Designing an antibody against a Nocardia nucleoside phosphorylase

The binder, an antibody Fv, covers a patch of strands and adjoining loops on the pyrimidine/purine nucleoside phosphorylase of Nocardia farcinica. This surface mixes aromatic, small polar and charged residues, and includes the target's C-terminus.

Target sequence: MSKFENVSVAKKANVYFDGACVSHSIEFPDGTAKSVGVILPATLTFGTTAPEVMELVEGHCRVTLPGADAPVTFRGGESFEVPADSEFTIEVLETVHYVCHYG

Starting antibody: VH: EVQLVQSGAEVKKPGASVKVSCKASGYPFTSYFIHWVRQAPGQGLEWIGGIFPKDGDTYYRRKFQGRVTMTADTSTSTVYMELSSLRSEDTAVYYCARESPGGGPYPGAFPYWGQGTLVTVSS VL: DVQVTQSPSSLSASVGDRVTITCRSSQSALMPEGYDALSWYLHKPGKAPQLLIYDASELESGVPDRFSGSGSGTDFTLTISSLQPEDFATYYCLQFRIGTRTFGQGTKVEIK

A model of the two together, with the target as the first chain:
């Protein structure tokens, strides 16, 4: 069972898209910020300010990245990168459990 | 703790360039944008631009495009802002600030700031 | 270009007063996720700006709860429920958009 140890967890969840995406922000002792969350089956568009790496722990989705002609399928154990000041669309087919790595 | 420590005050002539440094500590330097913001006397805060140190990508306010250059030195965890062709209107206090990443507890905000560097441009 | 306008440009108030400052943008700050990329700062001469509110309404850690933020889209409000002596300062909103960050022109809160 993979886990993060020795992190501060923000008690208030981030609730997006009327509950279709819920996450908690976490902070490591060295100042690293990440979020861990769940995306329910839906088609959602996310905006980015910093570059992100979306690590999928579990689930099944199709992602349309900036500039892409077609969506790409991702499953648990895979990841994708999103540029800063950009956006991406995710079609979740089976509930996604993710870690968002900033930077 | 996150710290941003800036270089000391500068006095410059019109037409010269200035290079201000911002040394970061207490966090993973390459993973966060550093932005520059200035305040001229009697004026409000003005965003100049930002840099992502991991890959050196920069975003400049259009007003400064062509006169500003931001660079990062990952070996010293230091960002630099160079402003060229200085005018008297460039007299200001220059701040560096660290952006919170998106989706974190401070998305789209500047929670950490340097102490400021006064740049005076006079003939 | 994004235009961000604060109102009023200045105000005079007494300790204990309720103060309201507005921020209006020519373009929506609403992110696709449903939060607003709009933050509020306090700035005193000789000091670095201080983050008060992020995501339009979220209170920064260590900031007193007399500060609150509200609004969405293009219209936002910072409220100080009971002004304290340390709150006399200039206040700024900041909007994030793709490729740009735009400050409002500032609101100076002075002792009456």
């Amino acid at each position: 069972m993979s886990k993060f140890e020795n992190v501060s967890v923000a008690k208030k969840a981030n609730v997006y898209f009327d509950g279709a995406c819920v996450s908690h922000s976490i902070e490591f002792p060295d100042g690293t910020a990440k979020s861990v969350g769940v995306i329910l089956p839906a088609t959602l568009t996310f905006g980015t300010t910093a570059p992100e790496v979306m690590e999928l722990v579990e689930g099944h989705c199709r992602v349309t990245l900036p500039g892409a002609d077609a969506p790409v399928t991702f499953r648990g154990g895979e990841s994708f990168e999103v540029p800063a000041d950009s956006e991406f669309t995710i079609e979740v087919l089976e509930t996604v459990h993710y870690v968002c790595h900033y930077g | 703790e996150v710290q941003l420590v800036q270089s000391g005050a500068e006095v410059k002539k019109p037409g010269a360039s200035v290079k201000v440094s911002c040394k970061a500590s207490g966090y993973p330097f390459t993973s966060y944008f550093i932005h520059w913001v200035r305040q001229a006397p009697g004026q409000g805060l003005e965003w100049i631009g930002g840099i992502f140190p991991k890959d050196g990508d920069t975003y400049y306010r259009r007003k400064f495009q062509g006169r500003v250059t931001m660079t990062a030195d990952t070996s010293t965890s230091t960002v630099y802002m160079e402003l060229s062709s200085l005018r008297s209107e460039d007299t200001a206090v220059y701040y560096c600030a660290r952006e919170s990443p998106g989706g974190g507890p401070y998305p789209g905000a500047f929670p950490y700031w340097g102490q400021g560097t006064l740049v005076t441009v006079s003939s | 270009d994004v235009q961000v306008t604060q109102s009023p440009s200045s105000l005079s108030a007494s300790v204990g007063d309720r103060v309201t400052i507005t921020c209006r943008s020519s373009q929506s700050a609403l992110m696709p996720e449903g939060y607003d990329a709009l933050s509020w700062y306090l700035h005193k001469p000789g000091k670095a700006p201080q983050l008060l509110i992020y995501d339009a309404s979220e209170l920064e850690s260590g900031v007193p709860d007399r500060f609150s933020g509200s609004g969405s889209g293009t219209d936002f409000t910072l409220t100080i429920s009971s002004l304290q002596p340390e709150d006399f300062a200039t206040y700024y909103c900041l909007q994030f958009r793709i490729g740009t960050r735009t400050f409002g022109q500032g609101t100076k809160v002075e002792i009456k």

Every binding effect and structure described here is predicted by computer, not measured. H: and L: mark the antibody's heavy and light chains, target residues have no prefix, and numbering is sequential along each chain. Each step mutates the template, the best design so far, and is compared with it.

1. What does H:G103E do, replacing a glycine whose backbone hydrogen-bonds to Y102? Computed binding goes down sharply, and the template stays. No reliable pose emerges, so contacts cannot explain the loss. The heavy chain's third binding loop, CDR-H3, may not accommodate glutamate with its present neighbours.

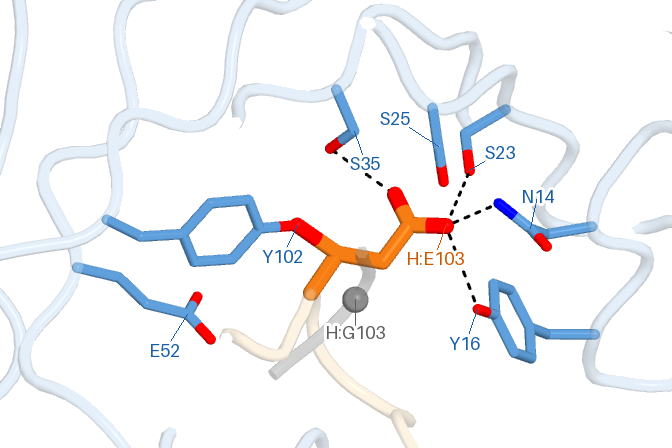
H:G103E, with the old residue gray, the new one orange, and target residues including Y16, E52 and Y102 blue. Only one of the repeated predictions is pictured each time, with dashes for its possible hydrogen bonds; the discussion ignores those that don't recur across predictions.

2. L:E33 rests against Y16, F17 and F46 and bonds to the backbones of F17 and G47, so how does L:E33G fare? It ranks level with the template and is dropped. Glycine keeps the backbone bond to F17 and adds one to T45, perhaps offsetting the missing side chain.

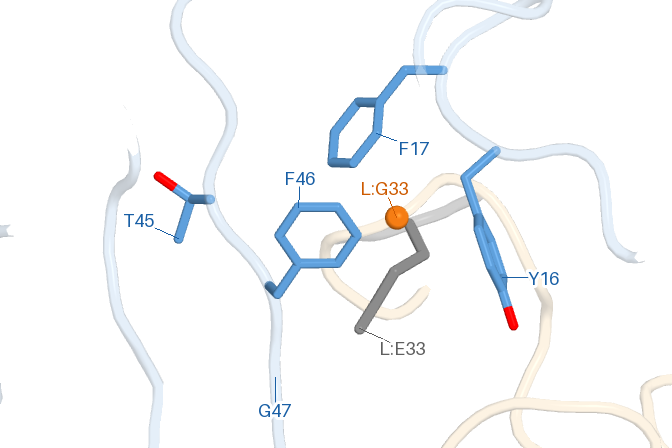
L:E33G beside Y16, F17 and T45 to G47.

3. What comes of H:G104R, at a glycine that only grazes Y102? Computed binding hardly moves, so glycine stays. The arginine lies against Y16, bonds to the G47 backbone and forms a salt bridge with E52. The cost of stripping water from these charges may cancel the benefit.

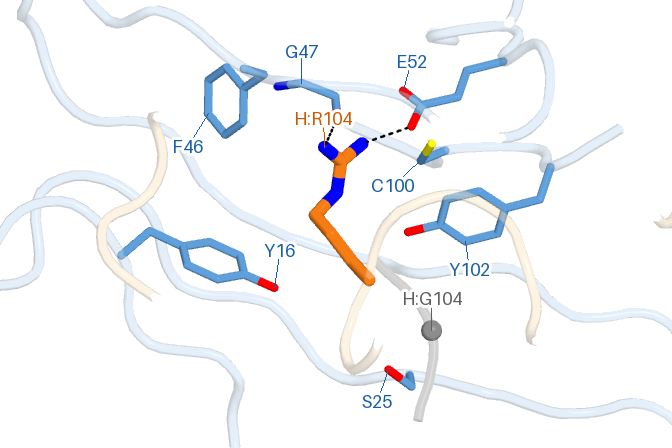
H:G104R with Y16, G47, E52 and Y102.

4. How does L:P32R compare with the proline lying against T45 and G47? The two rank about equally, and the template is unchanged. Arginine touches T45 and F46 and pairs with E87, but L:M31 and L:E33 lose packing, which suggests an even trade.

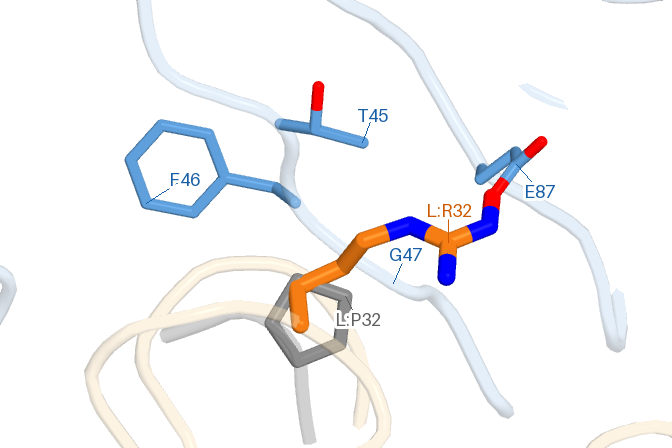
L:P32R with T45, F46, G47 and E87.

5. Does H:Y32H matter, given the tyrosine's hydrogen bond to the G31 backbone? Computed binding holds steady, and the mutation is left out. Histidine finds no lasting contact, though new bonds from H:K54 to the target's G103 and from H:Y106 to Y16 may compensate.

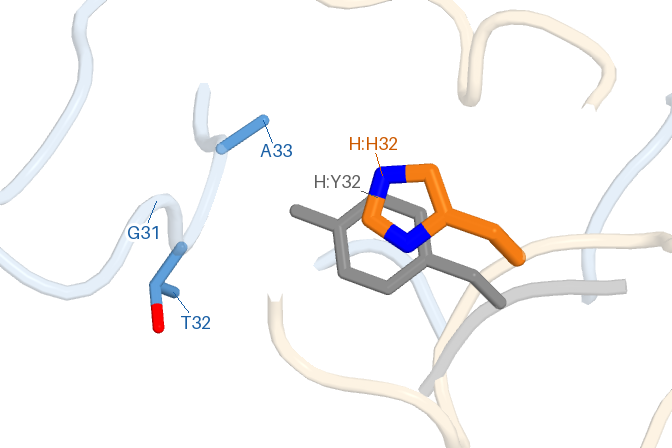
H:Y32H near G31, T32 and A33.

6. H:S31 just brushes the target's last residues, Y102 and G103, so what does H:S31R bring? A predicted gain follows, making this the template. Arginine rests on G103 and hydrogen-bonds to its backbone, probably because it has the reach that serine lacks.

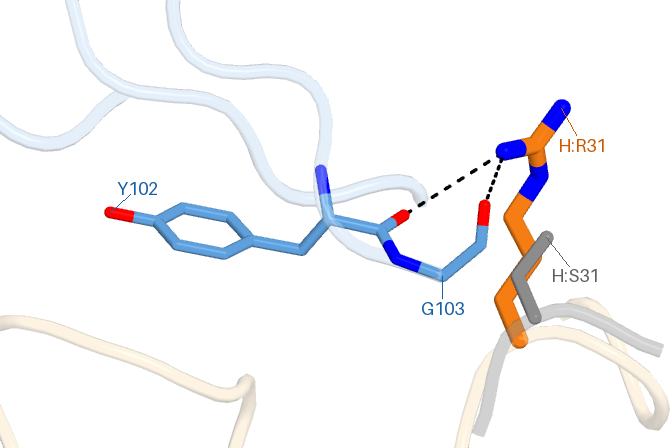
H:S31R beside the target's Y102 and G103.

7. What if L:E33D shortens the glutamate that touches Y16, F17 and F46 and bonds to the G47 backbone? The ranking is much the same, so glutamate remains. Aspartate keeps the aromatic contacts without the G47 bond. New bonds elsewhere, including L:Y35 to the V15 backbone, may make up the difference.

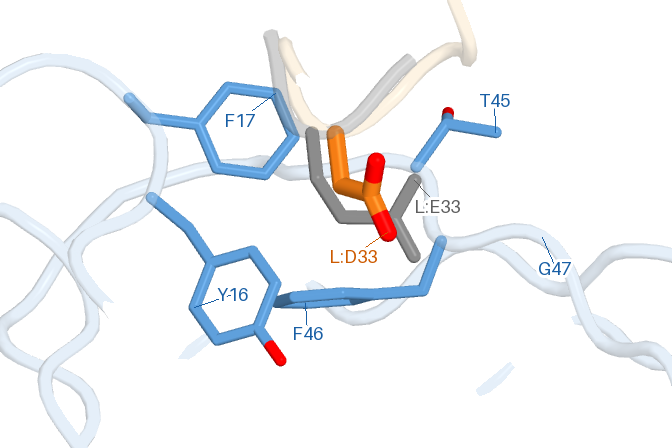
L:E33D with Y16, F17, F46 and G47.

8. What follows from L:P32K, where proline now touches T45? The design ranks higher and becomes the template. Lysine also touches T45, while H:P105 gains contact with Y16 and F46, H:F52 meets A50, and L:E33 loses packing on Y16 and F17. Since arginine here was neutral, this rearrangement is a likelier cause than positive charge alone.

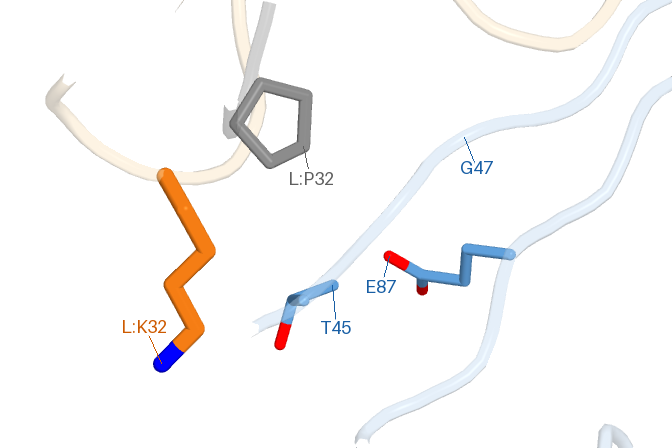
L:P32K near T45, G47 and E87.

9. L:E58 forms a salt bridge with K12, so what is the effect of L:E58K? Computed binding probably goes down, and glutamate is retained. The lysine still lies against K12, but an attractive pair has become two nearby positive charges, which presumably repel.

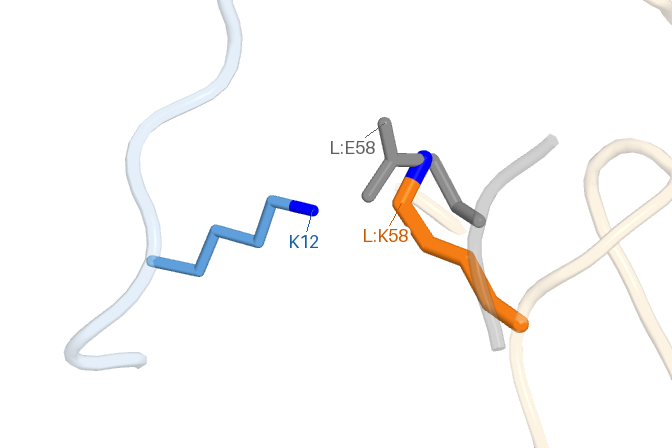
L:E58K next to K12.

10. How do H:P107I, L:K32P and L:E33Q work together, where H:P107 touches G47 and T49, L:K32 touches T45, and L:E33 now only skims F17? Computed binding goes up, and all three enter the template. Isoleucine sits against T48 and T49, and the restored proline against T45. Glutamine meets Y16, F17 and F46 and bonds to the G47 backbone. A neutral amide may suit this aromatic patch better than an acid, but no single mutation can be credited.

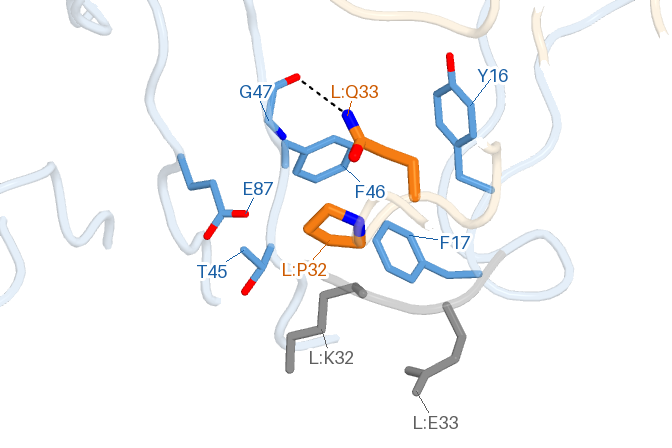
L:E33Q and L:K32P near Y16, F17 and T45 to G47, with the old binder overlaid on the new pose.

11. What about H:S100A with H:G103E, where the serine has no stable contact and the glycine's backbone now bonds to T48? The pair ranks higher and is carried forward. The alanine's backbone bonds to T49. Glutamate nestles against Y16, F46 and Y102 and hydrogen-bonds to Y102, despite the like charge of nearby E52. Given the large predicted loss in step 1, the alanine or intervening mutations probably let the loop place glutamate differently. The two contributions cannot be separated.

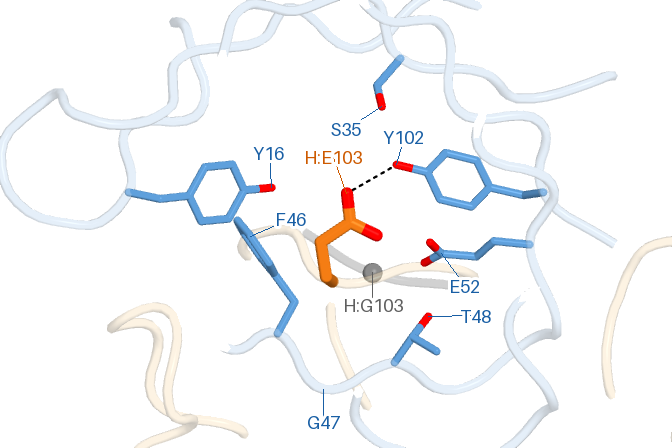
H:G103E with Y16, F46, T48, E52 and Y102.

12. H:R31 bonds to the target's G103, H:P101 rests on Y102, and H:G108 grazes T49, so what do H:R31Y, H:P101W and H:G108N do? They bring a large predicted loss and are discarded. Tyrosine touches T32 and G103 without arginine's bond, tryptophan covers T32, A33 and Y102, and asparagine bonds to T49. Meanwhile H:F33 loses T49 and A50. The added bulk may unseat the heavy chain, though this step cannot say which mutation is responsible.

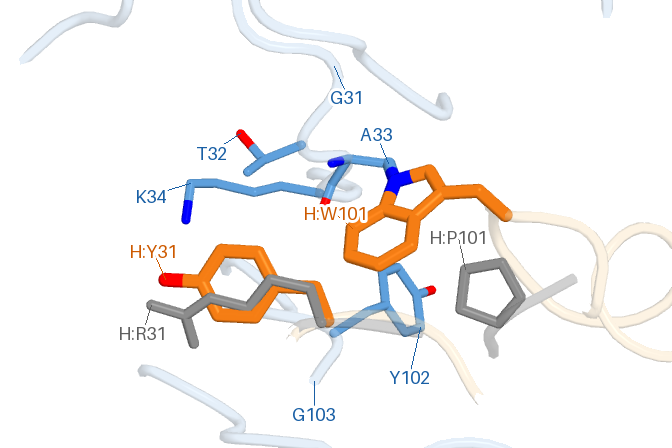
H:P101W and H:R31Y near the target's T32, A33, Y102 and G103, with the old binder overlaid on the new pose.

13. What changes with L:G99K, at a glycine whose backbone bonds to D85? The design ranks lower, so glycine stays. Lysine keeps that bond but adds no salt bridge, while H:A100 and H:G102 lose their backbone bonds to T49. A long side chain here may shift how the antibody sits.

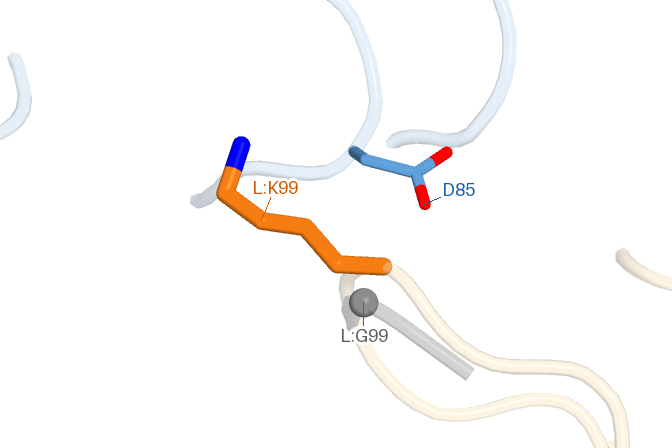
L:G99K beside D85.

14. How does L:R101N fare, replacing an arginine that forms a salt bridge with D85? Computed binding goes down steeply, and the template stands. Asparagine makes no lasting target contact, and H:R31 loses its hold on the target's G103. A short, neutral side chain apparently cannot replace the charge pair.

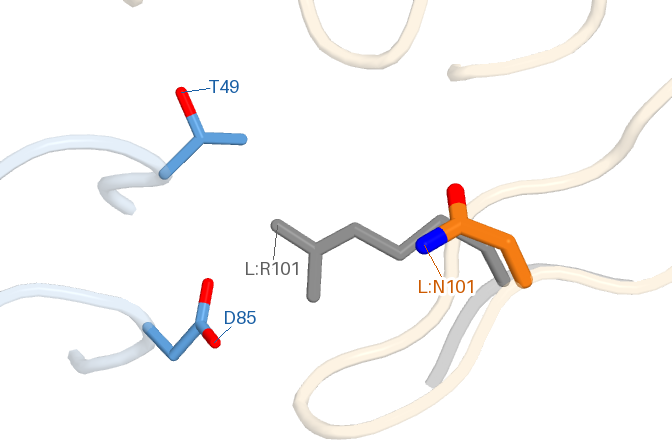
L:R101N with T49 and D85.

15. What results from H:F33Y with L:R101K, where phenylalanine covers T49, A50 and A84 and arginine pairs with D85? This design ranks far lower, and neither mutation is kept. Tyrosine retains only A50, and lysine, though positive, has no steady partner. Together with step 14, this suggests that D85 needs arginine's reach and forked tip, but the tyrosine's hydroxyl may share the blame.

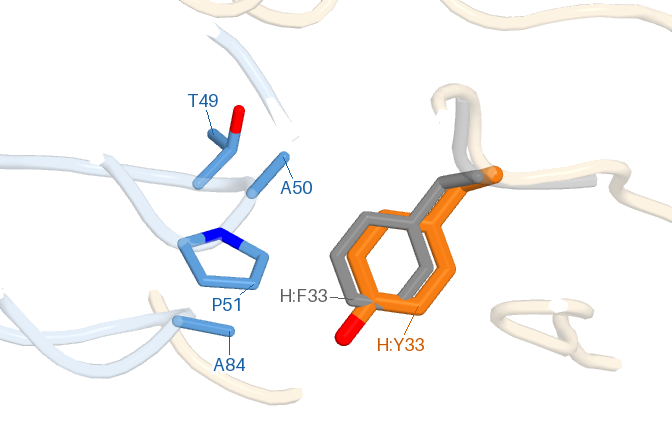
H:F33Y with T49, A50, P51 and A84.

16. Does H:F52Y make a difference to the ring lying against the target's P51 and G103? The result is a predicted loss, so phenylalanine remains. Tyrosine touches the same residues, while H:R31 loses packing on G103. The contacts explain little, though burying an unpaired hydroxyl could be costly.

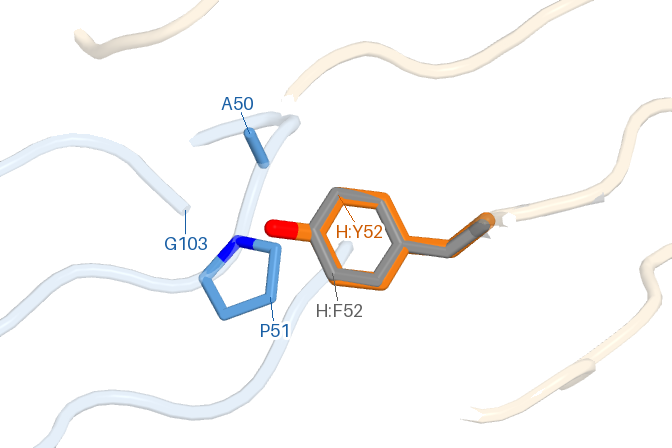
H:F52Y beside the target's A50, P51 and G103.

17. What does H:P101F do in place of the proline resting on Y102? It ranks much lower and is set aside. Phenylalanine touches both A33 and Y102, but the flanking H:A100 and H:G102 lose their backbone bonds to T49. Proline probably shapes the loop in a way that large aromatic residues cannot, which also fits step 12.

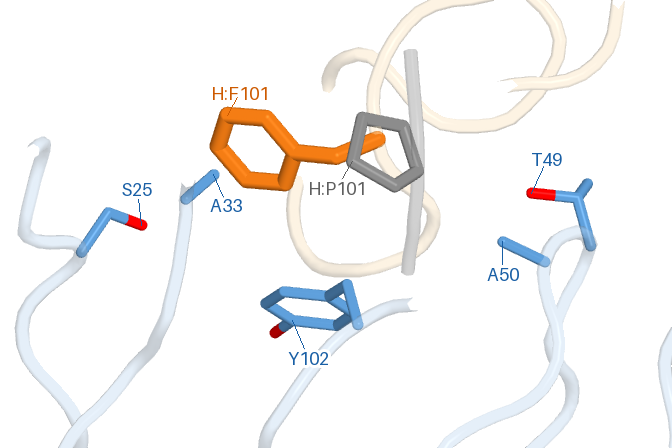
H:P101F with A33, T49 and Y102.

The best design is the template from step 11, which ranks far higher than the start and has a confidently predicted interface. It carries H:S31R, H:S100A, H:G103E, H:P107I and L:E33Q.

Final antibody: VH: EVQLVQSGAEVKKPGASVKVSCKASGYPFTRYFIHWVRQAPGQGLEWIGGIFPKDGDTYYRRKFQGRVTMTADTSTSTVYMELSSLRSEDTAVYYCAREAPGEGPYIGAFPYWGQGTLVTVSS VL: DVQVTQSPSSLSASVGDRVTITCRSSQSALMPQGYDALSWYLHKPGKAPQLLIYDASELESGVPDRFSGSGSGTDFTLTISSLQPEDFATYYCLQFRIGTRTFGQGTKVEIK

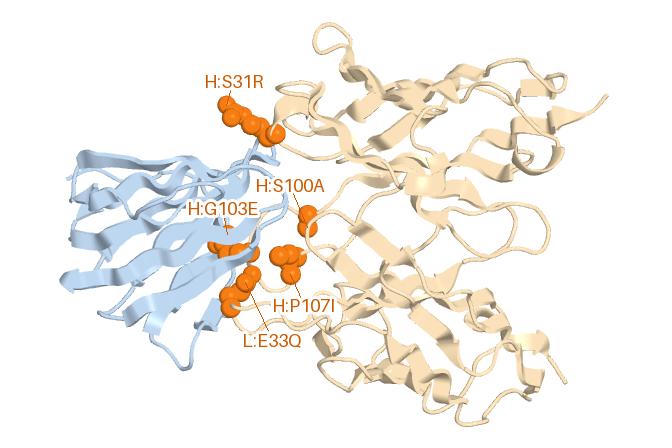
The final complex, with the target pale blue, the binder pale orange and side chains that differ from the start as orange spheres.

What does this target want from a binder? The predictions favor arginine at L:101 to pair with D85, glycine nearby at L:99, and probably an acid at L:58 facing K12. Around T49 to P51 they favor phenylalanine at H:52 and, less certainly, H:33. Arginine at H:31 suits the target's C-terminus.

In CDR-H3 they favor proline at H:101, flanked by backbone bonds to T49. The aromatic patch of Y16, F17, F46 and Y102 is met by L:Q33 and H:E103. These two, like H:A100 and H:I107, show predicted gains only in combination, so they are best kept with their partners.

The predictions argue against large rings at H:101, an added hydroxyl at H:52, lysine at L:99 and any loss of the D85 salt bridge. New contacts alone promise little, since even the added salt bridges to E52 and E87 leave computed binding about where it was.